The target is NADH dehydrogenase from the Terrabacteria group.

Target sequence: MAPEEEVKSRDLVLIWYSGDLEKTWASLILATTAAASGVNTKVFITFWGLQAFVKDEVRVTGETWMQKMLSLMQRPGMSHRKLSKMNFLGMGPWMMGVLAKKYGVAKPTELLEAAQALGVEFMPCQMTMDMFGLKREDMIDGLGEPVGAATVIDLLNNGASSLFI

Starting binder sequence: GPEGERRRRDEARVRRIARTAFALALQQGLPSEAEQRFIYRKLLATVRRDFPDVPAAARVLYEAYQEGLRDLRAYLAAQ

Predicted starting complex, target first:
Amino acid sequence: MAPEEEVKSRDLVLIWYSGDLEKTWASLILATTAAASGVNTKVFITFWGLQAFVKDEVRVTGETWMQKMLSLMQRPGMSHRKLSKMNFLGMGPWMMGVLAKKYGVAKPTELLEAAQALGVEFMPCQMTMDMFGLKREDMIDGLGEPVGAATVIDLLNNGASSLFI
Amino acid sequence: GPEGERRRRDEARVRRIARTAFALALQQGLPSEAEQRFIYRKLLATVRRDFPDVPAAARVLYEAYQEGLRDLRAYLAAQ
Repeated sequence: MAPEEEVKSRDLVLIWYSGDLEKTWASLILATTAAASGVNTKVFITFWGLQAFVKDEVRVTGETWMQKMLSLMQRPGMSHRKLSKMNFLGMGPWMMGVLAKKYGVAKPTELLEAAQALGVEFMPCQMTMDMFGLKREDMIDGLGEPVGAATVIDLLNNGASSLFI
Repeated sequence: GPEGERRRRDEARVRRIARTAFALALQQGLPSEAEQRFIYRKLLATVRRDFPDVPAAARVLYEAYQEGLRDLRAYLAAQ
């Protein structure tokens, strides 16, 4: 007798590609809100998205010179995200922070804490971690085991909704 | 003492986490009783696992929800 398979009509998979501040913020709002609403929420973190999940105190990542240069060119860490437009040497992110505080919008680090507390599963992309030379010790606590793209495709084939950010 | 200081820091962090989670839920208006219980139970389980030095976790979560509700009511009254 074949095992019974559960229908996963309430699964959400966020494919988190971008390292830009505004997309990071949007991804965390969506993930946290979905989890708070009882949606089974999983996040696949790939490419530049992985840089947001490096610990803020880590300045340089990677083993090879080229990998280290990537971390120097785009500073890793959730608190160090830059706007894709209107960054203005950091004035843009500062203005966004002021507005967020004024209007009661949680900042990305706060949303991440809430998302993790609500059980959002963060799945880092293994191939991208290898390509960038990212080690588990560089990454924040609470991430799941690194997975491949096949894991995401399996979730979609089983009926999960998806957003690519 | 150092232990008391850590407890206060952890309690503040728990309160922040709860305020963030409830604020998002409250953005759609008052959540149903079932939704409130879901968030509360999920957060309580996490807090007890990850912050055992905060013995009054249930109270901290309840207070965070009441603070969020108070802020929502104040915002609506100002419209």

Nothing here is measured: all structures and effects on binding are a model's predictions.

## Trial 1: Arg16 and Ala21

The binder's Arg16 lies against target Glu110 and forms a salt bridge with Glu113, while Ala21, also on helix 1, touches target Leu118. What happens with tyrosine in place of Arg16 and leucine in place of Ala21?

In silico, the variant greatly underperforms the starting design, which remains the incumbent, or best so far. No reliable pose emerges. A lost charge pair or crowding near Leu118 could be responsible.

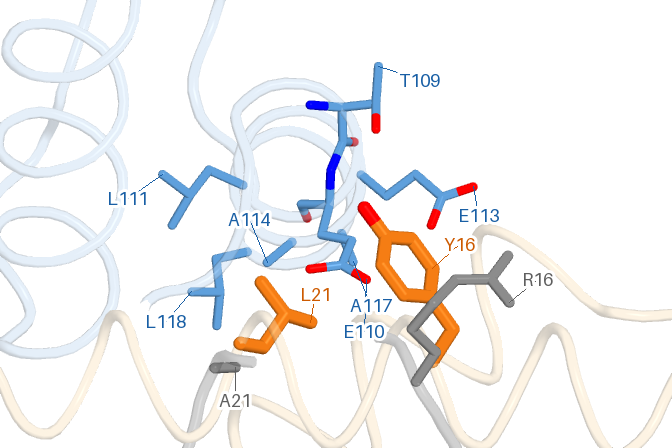
Tyr16 and Leu21 laid onto the incumbent's pose near target Glu110, Glu113 and Leu118, with old side chains gray, new ones orange and target residues blue. The close-ups each come from a single predicted structure, whose polar contacts are dashed; some don't hold up in repeat predictions, and the text doesn't count them.

## Trial 2: Thr20 and Gln28

On binder helix 1, Thr20 touches target Leu111 and Ala114, and Gln28 has no lasting contact. How does the design fare with lysine in place of Thr20 and histidine in place of Gln28?

It underperforms badly in silico and cannot be placed with confidence. A long, charged lysine may suit that nonpolar patch poorly, though its effect is not isolated.

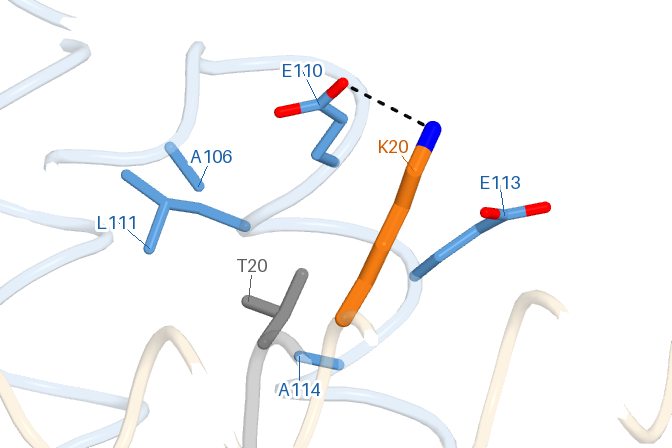
Lysine in place of Thr20, near target Glu110, Leu111 and Ala114.

## Trial 3: Leu24 and Glu35

Leu24 on binder helix 1 meets target Thr32 and Leu111; Glu35 on helix 2 has no regular partner. What follows from isoleucine in place of Leu24 and glutamine in place of Glu35?

The pair far outperforms the incumbent in silico, and both substitutions are carried forward. Ile24 keeps the old contacts and adds target Thr33, while Gln35 hydrogen-bonds to the backbone of target Ala36. Binder Thr20 also reaches target Glu110, and Arg13 keeps only its salt bridge to target Glu113. Isoleucine's shape, glutamine's hydrogen-bond donor or both may explain the gain.

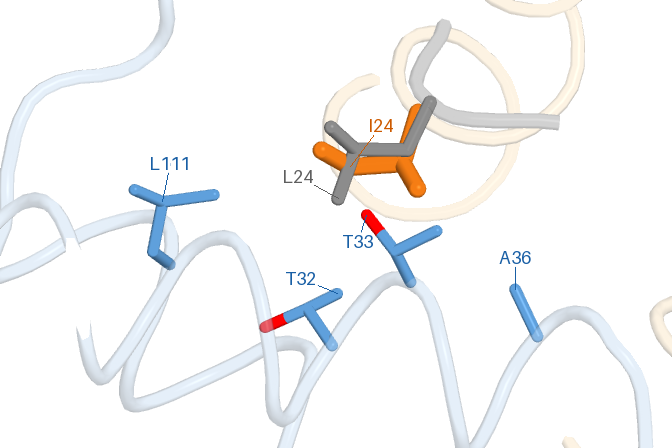
Isoleucine in place of Leu24, near target Thr32, Thr33 and Leu111.

## Trial 4: Gln35

With binder Gln35 bonded to the backbone of target Ala36, what does aspartate in place of Gln35 do?

It underperforms the incumbent in silico. Asp35 holds no contact, probably because it is shorter and cannot donate a hydrogen bond.

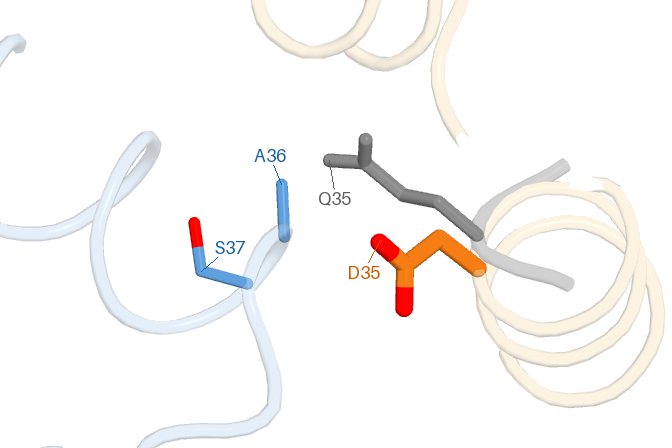
Aspartate in place of Gln35, near target Ala36 and Ser37.

## Trial 5: Ile24

The binder's Ile24 rests against target Thr32, Thr33 and Leu111. How does glutamine in place of Ile24 compare?

In silico, it underperforms. Gln24 still touches Thr32 and Leu111 and hydrogen-bonds to Thr33, but that bond may not repay the cost of confining a long polar side chain here.

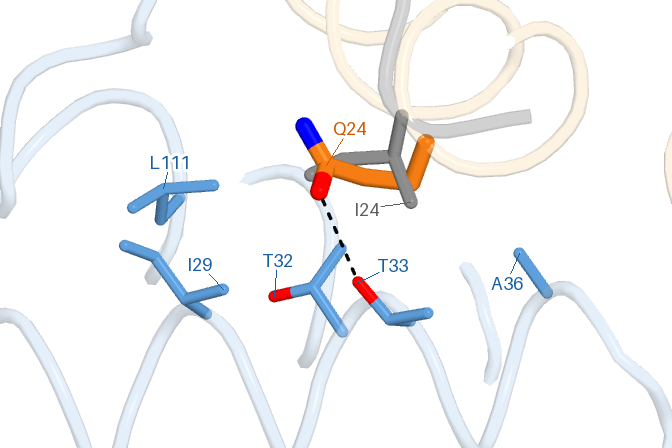
Glutamine in place of Ile24, near target Thr32, Thr33 and Leu111.

## Trial 6: Lys42

Lys42, on binder helix 2, leans on target Leu118. What comes of leucine in place of Lys42?

The variant underperforms by a wide margin in silico. Leu42 still touches Leu118, so the contacts do not explain the drop. Lysine's charge or flexible reach may matter.

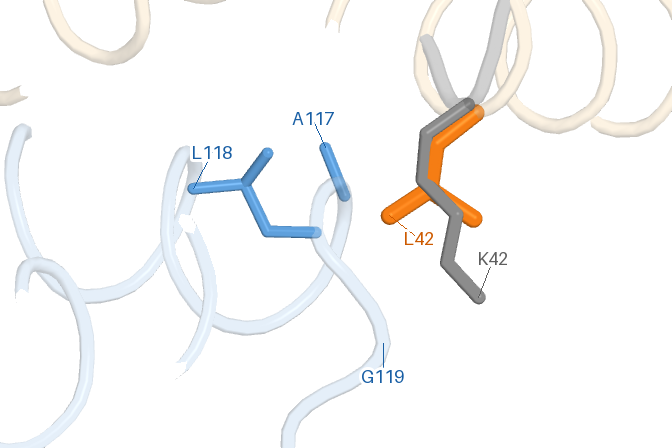
Leucine in place of Lys42, near target Ala117, Leu118 and Gly119.

## Trial 7: Arg13 and Ala18

On binder helix 1, Arg13 forms a salt bridge with target Glu113, and Ala18 has no stable contact. What about lysine in place of Arg13 and glycine in place of Ala18?

The result roughly matches the incumbent in silico and is not kept. Lys13 only grazes Glu113 and Gly18 gains no partner, suggesting that this salt bridge is dispensable.

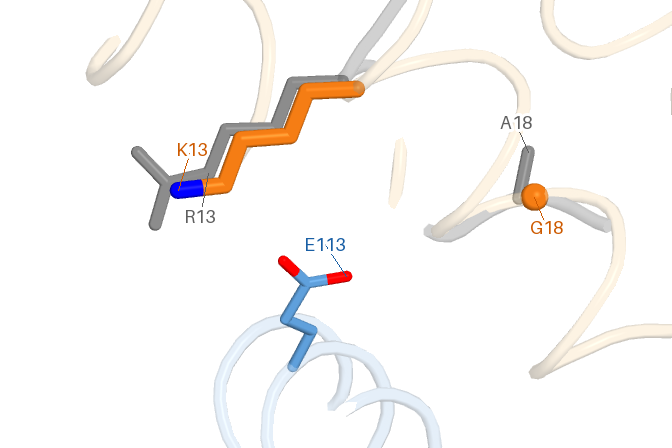
Lysine in place of Arg13 and glycine in place of Ala18, with target Glu113.

## Trial 8: Phe38 and Glu63

Phe38 on binder helix 2 covers target Gly38, while Glu63 on helix 3 has no lasting contact. What is the effect of serine in place of Phe38 and arginine in place of Glu63?

Together they underperform in silico. Neither new residue engages the target, and binder Lys42 loses its packing against target Leu118. Removing the ring from the flat surface a glycine offers is the likelier cause, though Arg63 may contribute.

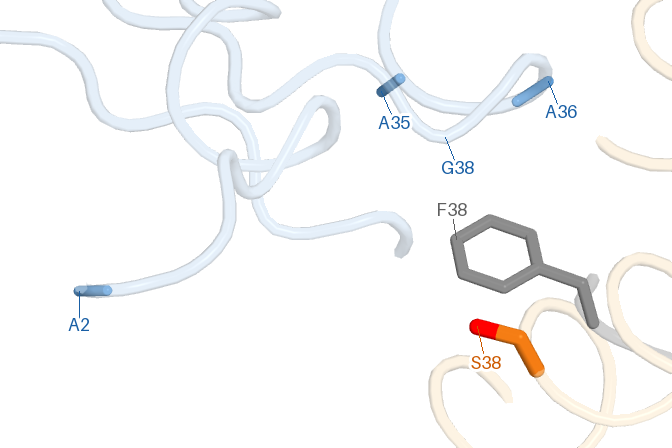
Serine in place of Phe38, near target Ala35, Ala36 and Gly38.

## Trial 9: Ile17

Ile17 on binder helix 1 sits against target Glu113. Does asparagine in place of Ile17 make a difference?

The two designs are about level in silico, so Ile17 stays. Asn17 still meets Glu113, a charged neighbor that may tolerate a polar partner. Elsewhere, binder Gln28 gains target Ile29 and Thr33, and binder Leu30 gains Ser37, while binder Thr20 and Ile24 lose Glu110 and Thr33 respectively.

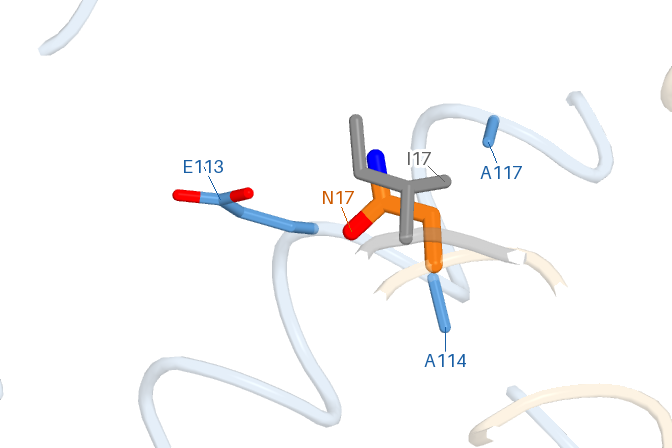
Asparagine in place of Ile17, near target Glu113, Ala114 and Ala117.

## Trial 10: Arg16 and Leu43

Binder Arg16 engages target Glu110 and Glu113, and Leu43 on helix 2 nestles against target Ala117 and Leu118. What happens with lysine in place of Arg16 and arginine in place of Leu43?

This variant severely underperforms in silico, with no trustworthy pose. Since lysine preserves the charge at 16, suspicion falls on the large, charged Arg43 facing nonpolar residues, but either substitution could be at fault.

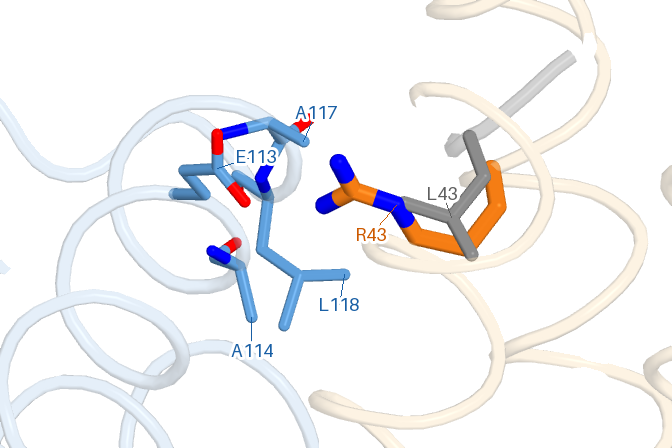
Arginine in place of Leu43, laid onto the incumbent's pose near target Ala117 and Leu118.

## Trial 11: Pro31

Pro31 lies in the loop between binder helices 1 and 2, without a regular target contact. What does aspartate in place of Pro31 do?

It outperforms the incumbent in silico and is carried forward. Asp31 has no partner either, but binder Gln28 now meets target Ile29 and Thr33, and binder Leu30 meets target Ala36. Binder Ala21 and Ile24 lose target Leu118 and Thr33 respectively, and Gln35 loses its hydrogen bond. Replacing the rigid proline may let the loop settle differently against the target.

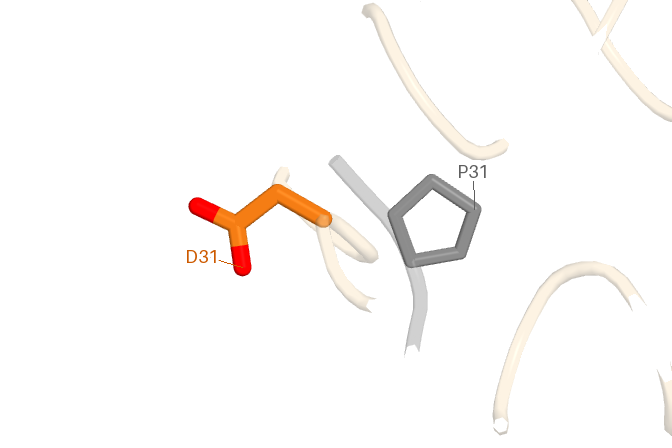
Aspartate in place of Pro31, with no target residue near enough to draw.

## Trial 12: Ile24

In the new incumbent, Ile24 touches target Thr32 and Leu111. How does lysine in place of Ile24 fare?

It underperforms heavily in silico. Lys24 merely brushes Leu111. Binder Gln28 loses target Ile29, and Lys42 loses a hydrogen bond it now makes to the backbone of target Leu118, although binder Ile17 gains target Ala117. A long, charged side chain probably resists burial here.

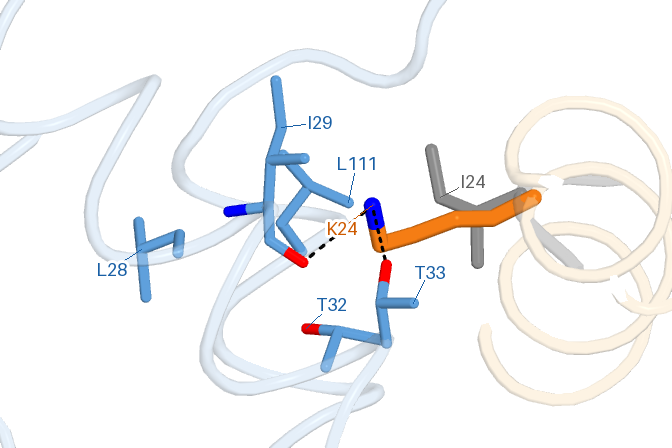
Lysine in place of Ile24, near target Ile29, Thr32, Thr33 and Leu111.

## Trial 13: Ile24

Starting from the same contacts with target Thr32 and Leu111, what does asparagine in place of Ile24 do to the binder?

In silico it about ties the incumbent, which is retained. Asn24 touches Leu111 and hydrogen-bonds to target Thr33, which binder Leu30 also reaches. A compact amide may fit better than glutamine's longer one, though the two are tried on different incumbents.

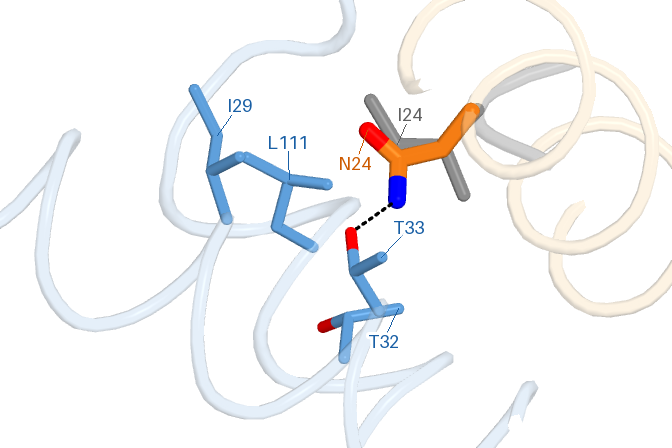
Asparagine in place of Ile24, near target Thr32, Thr33 and Leu111.

## Trial 14: Leu43

The binder's Leu43 contacts target Ala117 and Leu118. What results from tryptophan in place of Leu43?

The design greatly underperforms in silico, and its position on the target is uncertain. Both side chains are hydrophobic, so tryptophan's bulk is the likely problem.

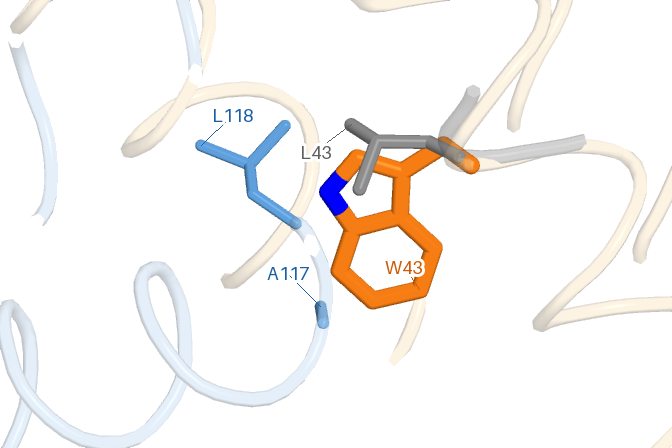
Tryptophan in place of Leu43, near target Ala117 and Leu118.

## Trial 15: Leu43 and Thr46

One turn beyond Leu43 and its contacts with target Ala117 and Leu118, binder Thr46 touches Ala117 and hydrogen-bonds to its backbone. What if tryptophan in place of Leu43 comes with valine in place of Thr46?

Again the variant falls far short, underperforming in silico without a reliable pose. Valine lacks the bonding hydroxyl, but Trp43 alone already causes a large drop, so valine's effect is unknown.

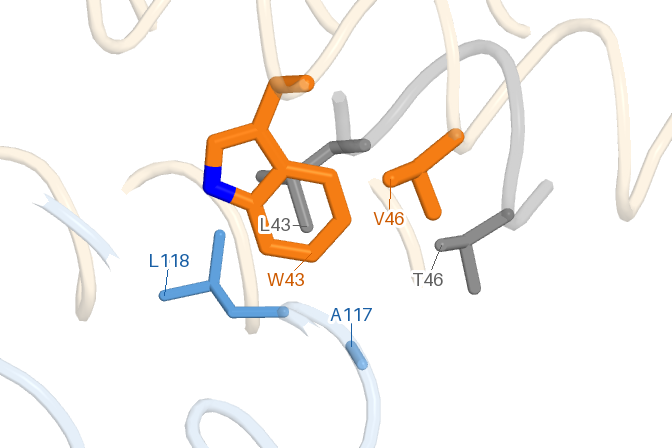
Tryptophan in place of Leu43 and valine in place of Thr46, near target Ala117 and Leu118.

## Trial 16: Arg16 and Lys42

Binder Arg16 touches target Glu110 and pairs with Glu113; binder Lys42 rests on target Leu118 and bonds to its backbone. What follows from asparagine in place of Arg16 and tryptophan in place of Lys42?

The combination underperforms sharply in silico. Asn16 scarcely reaches either glutamate. Trp42 touches target Leu118 and Gly119 and hydrogen-bonds to the backbone of Ala117 and Leu118. Losing either positive charge may outweigh these new contacts.

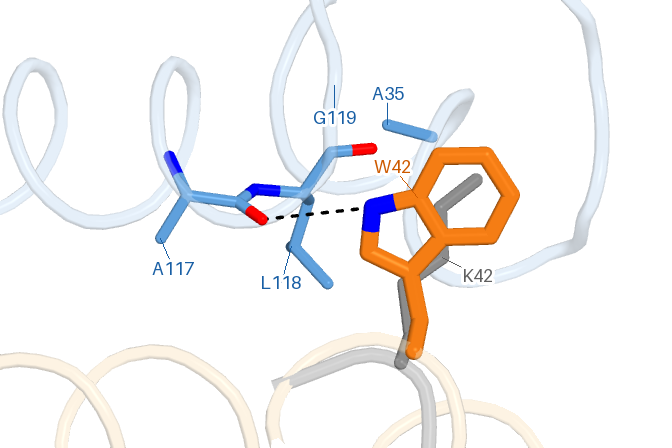
Tryptophan in place of Lys42, near target Ala117, Leu118 and Gly119.

## Trial 17: Arg13 and Ile24

Binder Arg13 pairs with target Glu113, and Ile24 meets target Thr32 and Leu111. How do methionine in place of Arg13 and serine in place of Ile24 compare?

They underperform the incumbent in silico. Met13 and Ser24 only skim Glu113 and Leu111 respectively, while binder Leu30 gains target Thr33. Given the earlier tolerance at 13, serine being too small is the more plausible cause, though it is not tested alone.

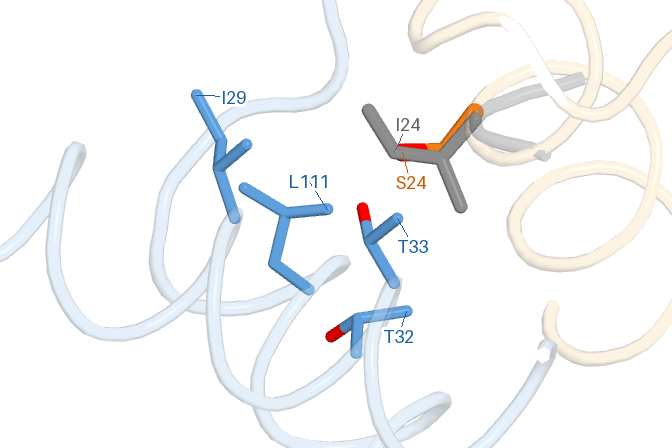
Serine in place of Ile24, near target Thr32, Thr33 and Leu111.

## What this target wants

The best design carries isoleucine in place of Leu24, aspartate in place of Pro31 and glutamine in place of Glu35. It far outperforms the start in silico, with a confidently predicted interface.

Final binder sequence: GPEGERRRRDEARVRRIARTAFAIALQQGLDSEAQQRFIYRKLLATVRRDFPDVPAAARVLYEAYQEGLRDLRAYLAAQ

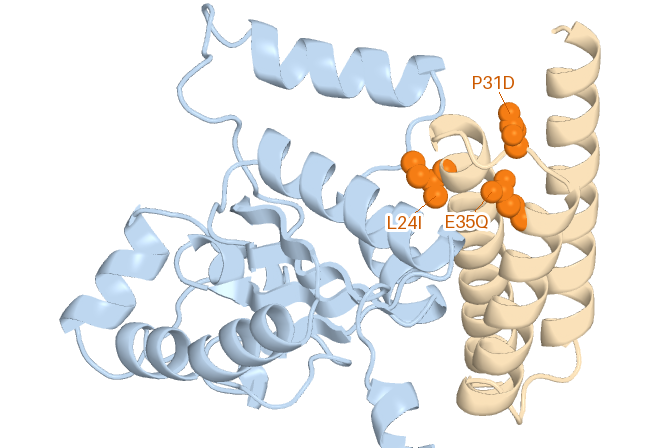
The final complex, with the target pale blue, the binder pale orange and side chains that differ from the start as orange spheres.

On binder helix 1, the predictions favor arginine at 16 facing target Glu110 and Glu113, a small residue such as threonine at 20 against target Leu111 and Ala114, and a compact, uncharged residue at 24, either isoleucine or asparagine. On helix 2, they favor phenylalanine at 38 and the unvaried Ile39 over target Ala36, with Lys42, Leu43 and Thr46 around target Ala117 and Leu118. The evidence for 16, 20 and 38 comes from paired substitutions, and that for 46 from contacts alone.

Around the binder's loop, the predictions prefer aspartate to proline at 31 and glutamine to aspartate at 35. In the final model, binder Gln27 hydrogen-bonds to the backbone of target Gly104, while binder Gln28 and Leu30 extend the packing. Positions 13 and 17 appear more forgiving. The predictions argue against lysine or glutamine at 24, bulk at 43 and replacing Lys42, and more tentatively against long, charged side chains at 20 and 43.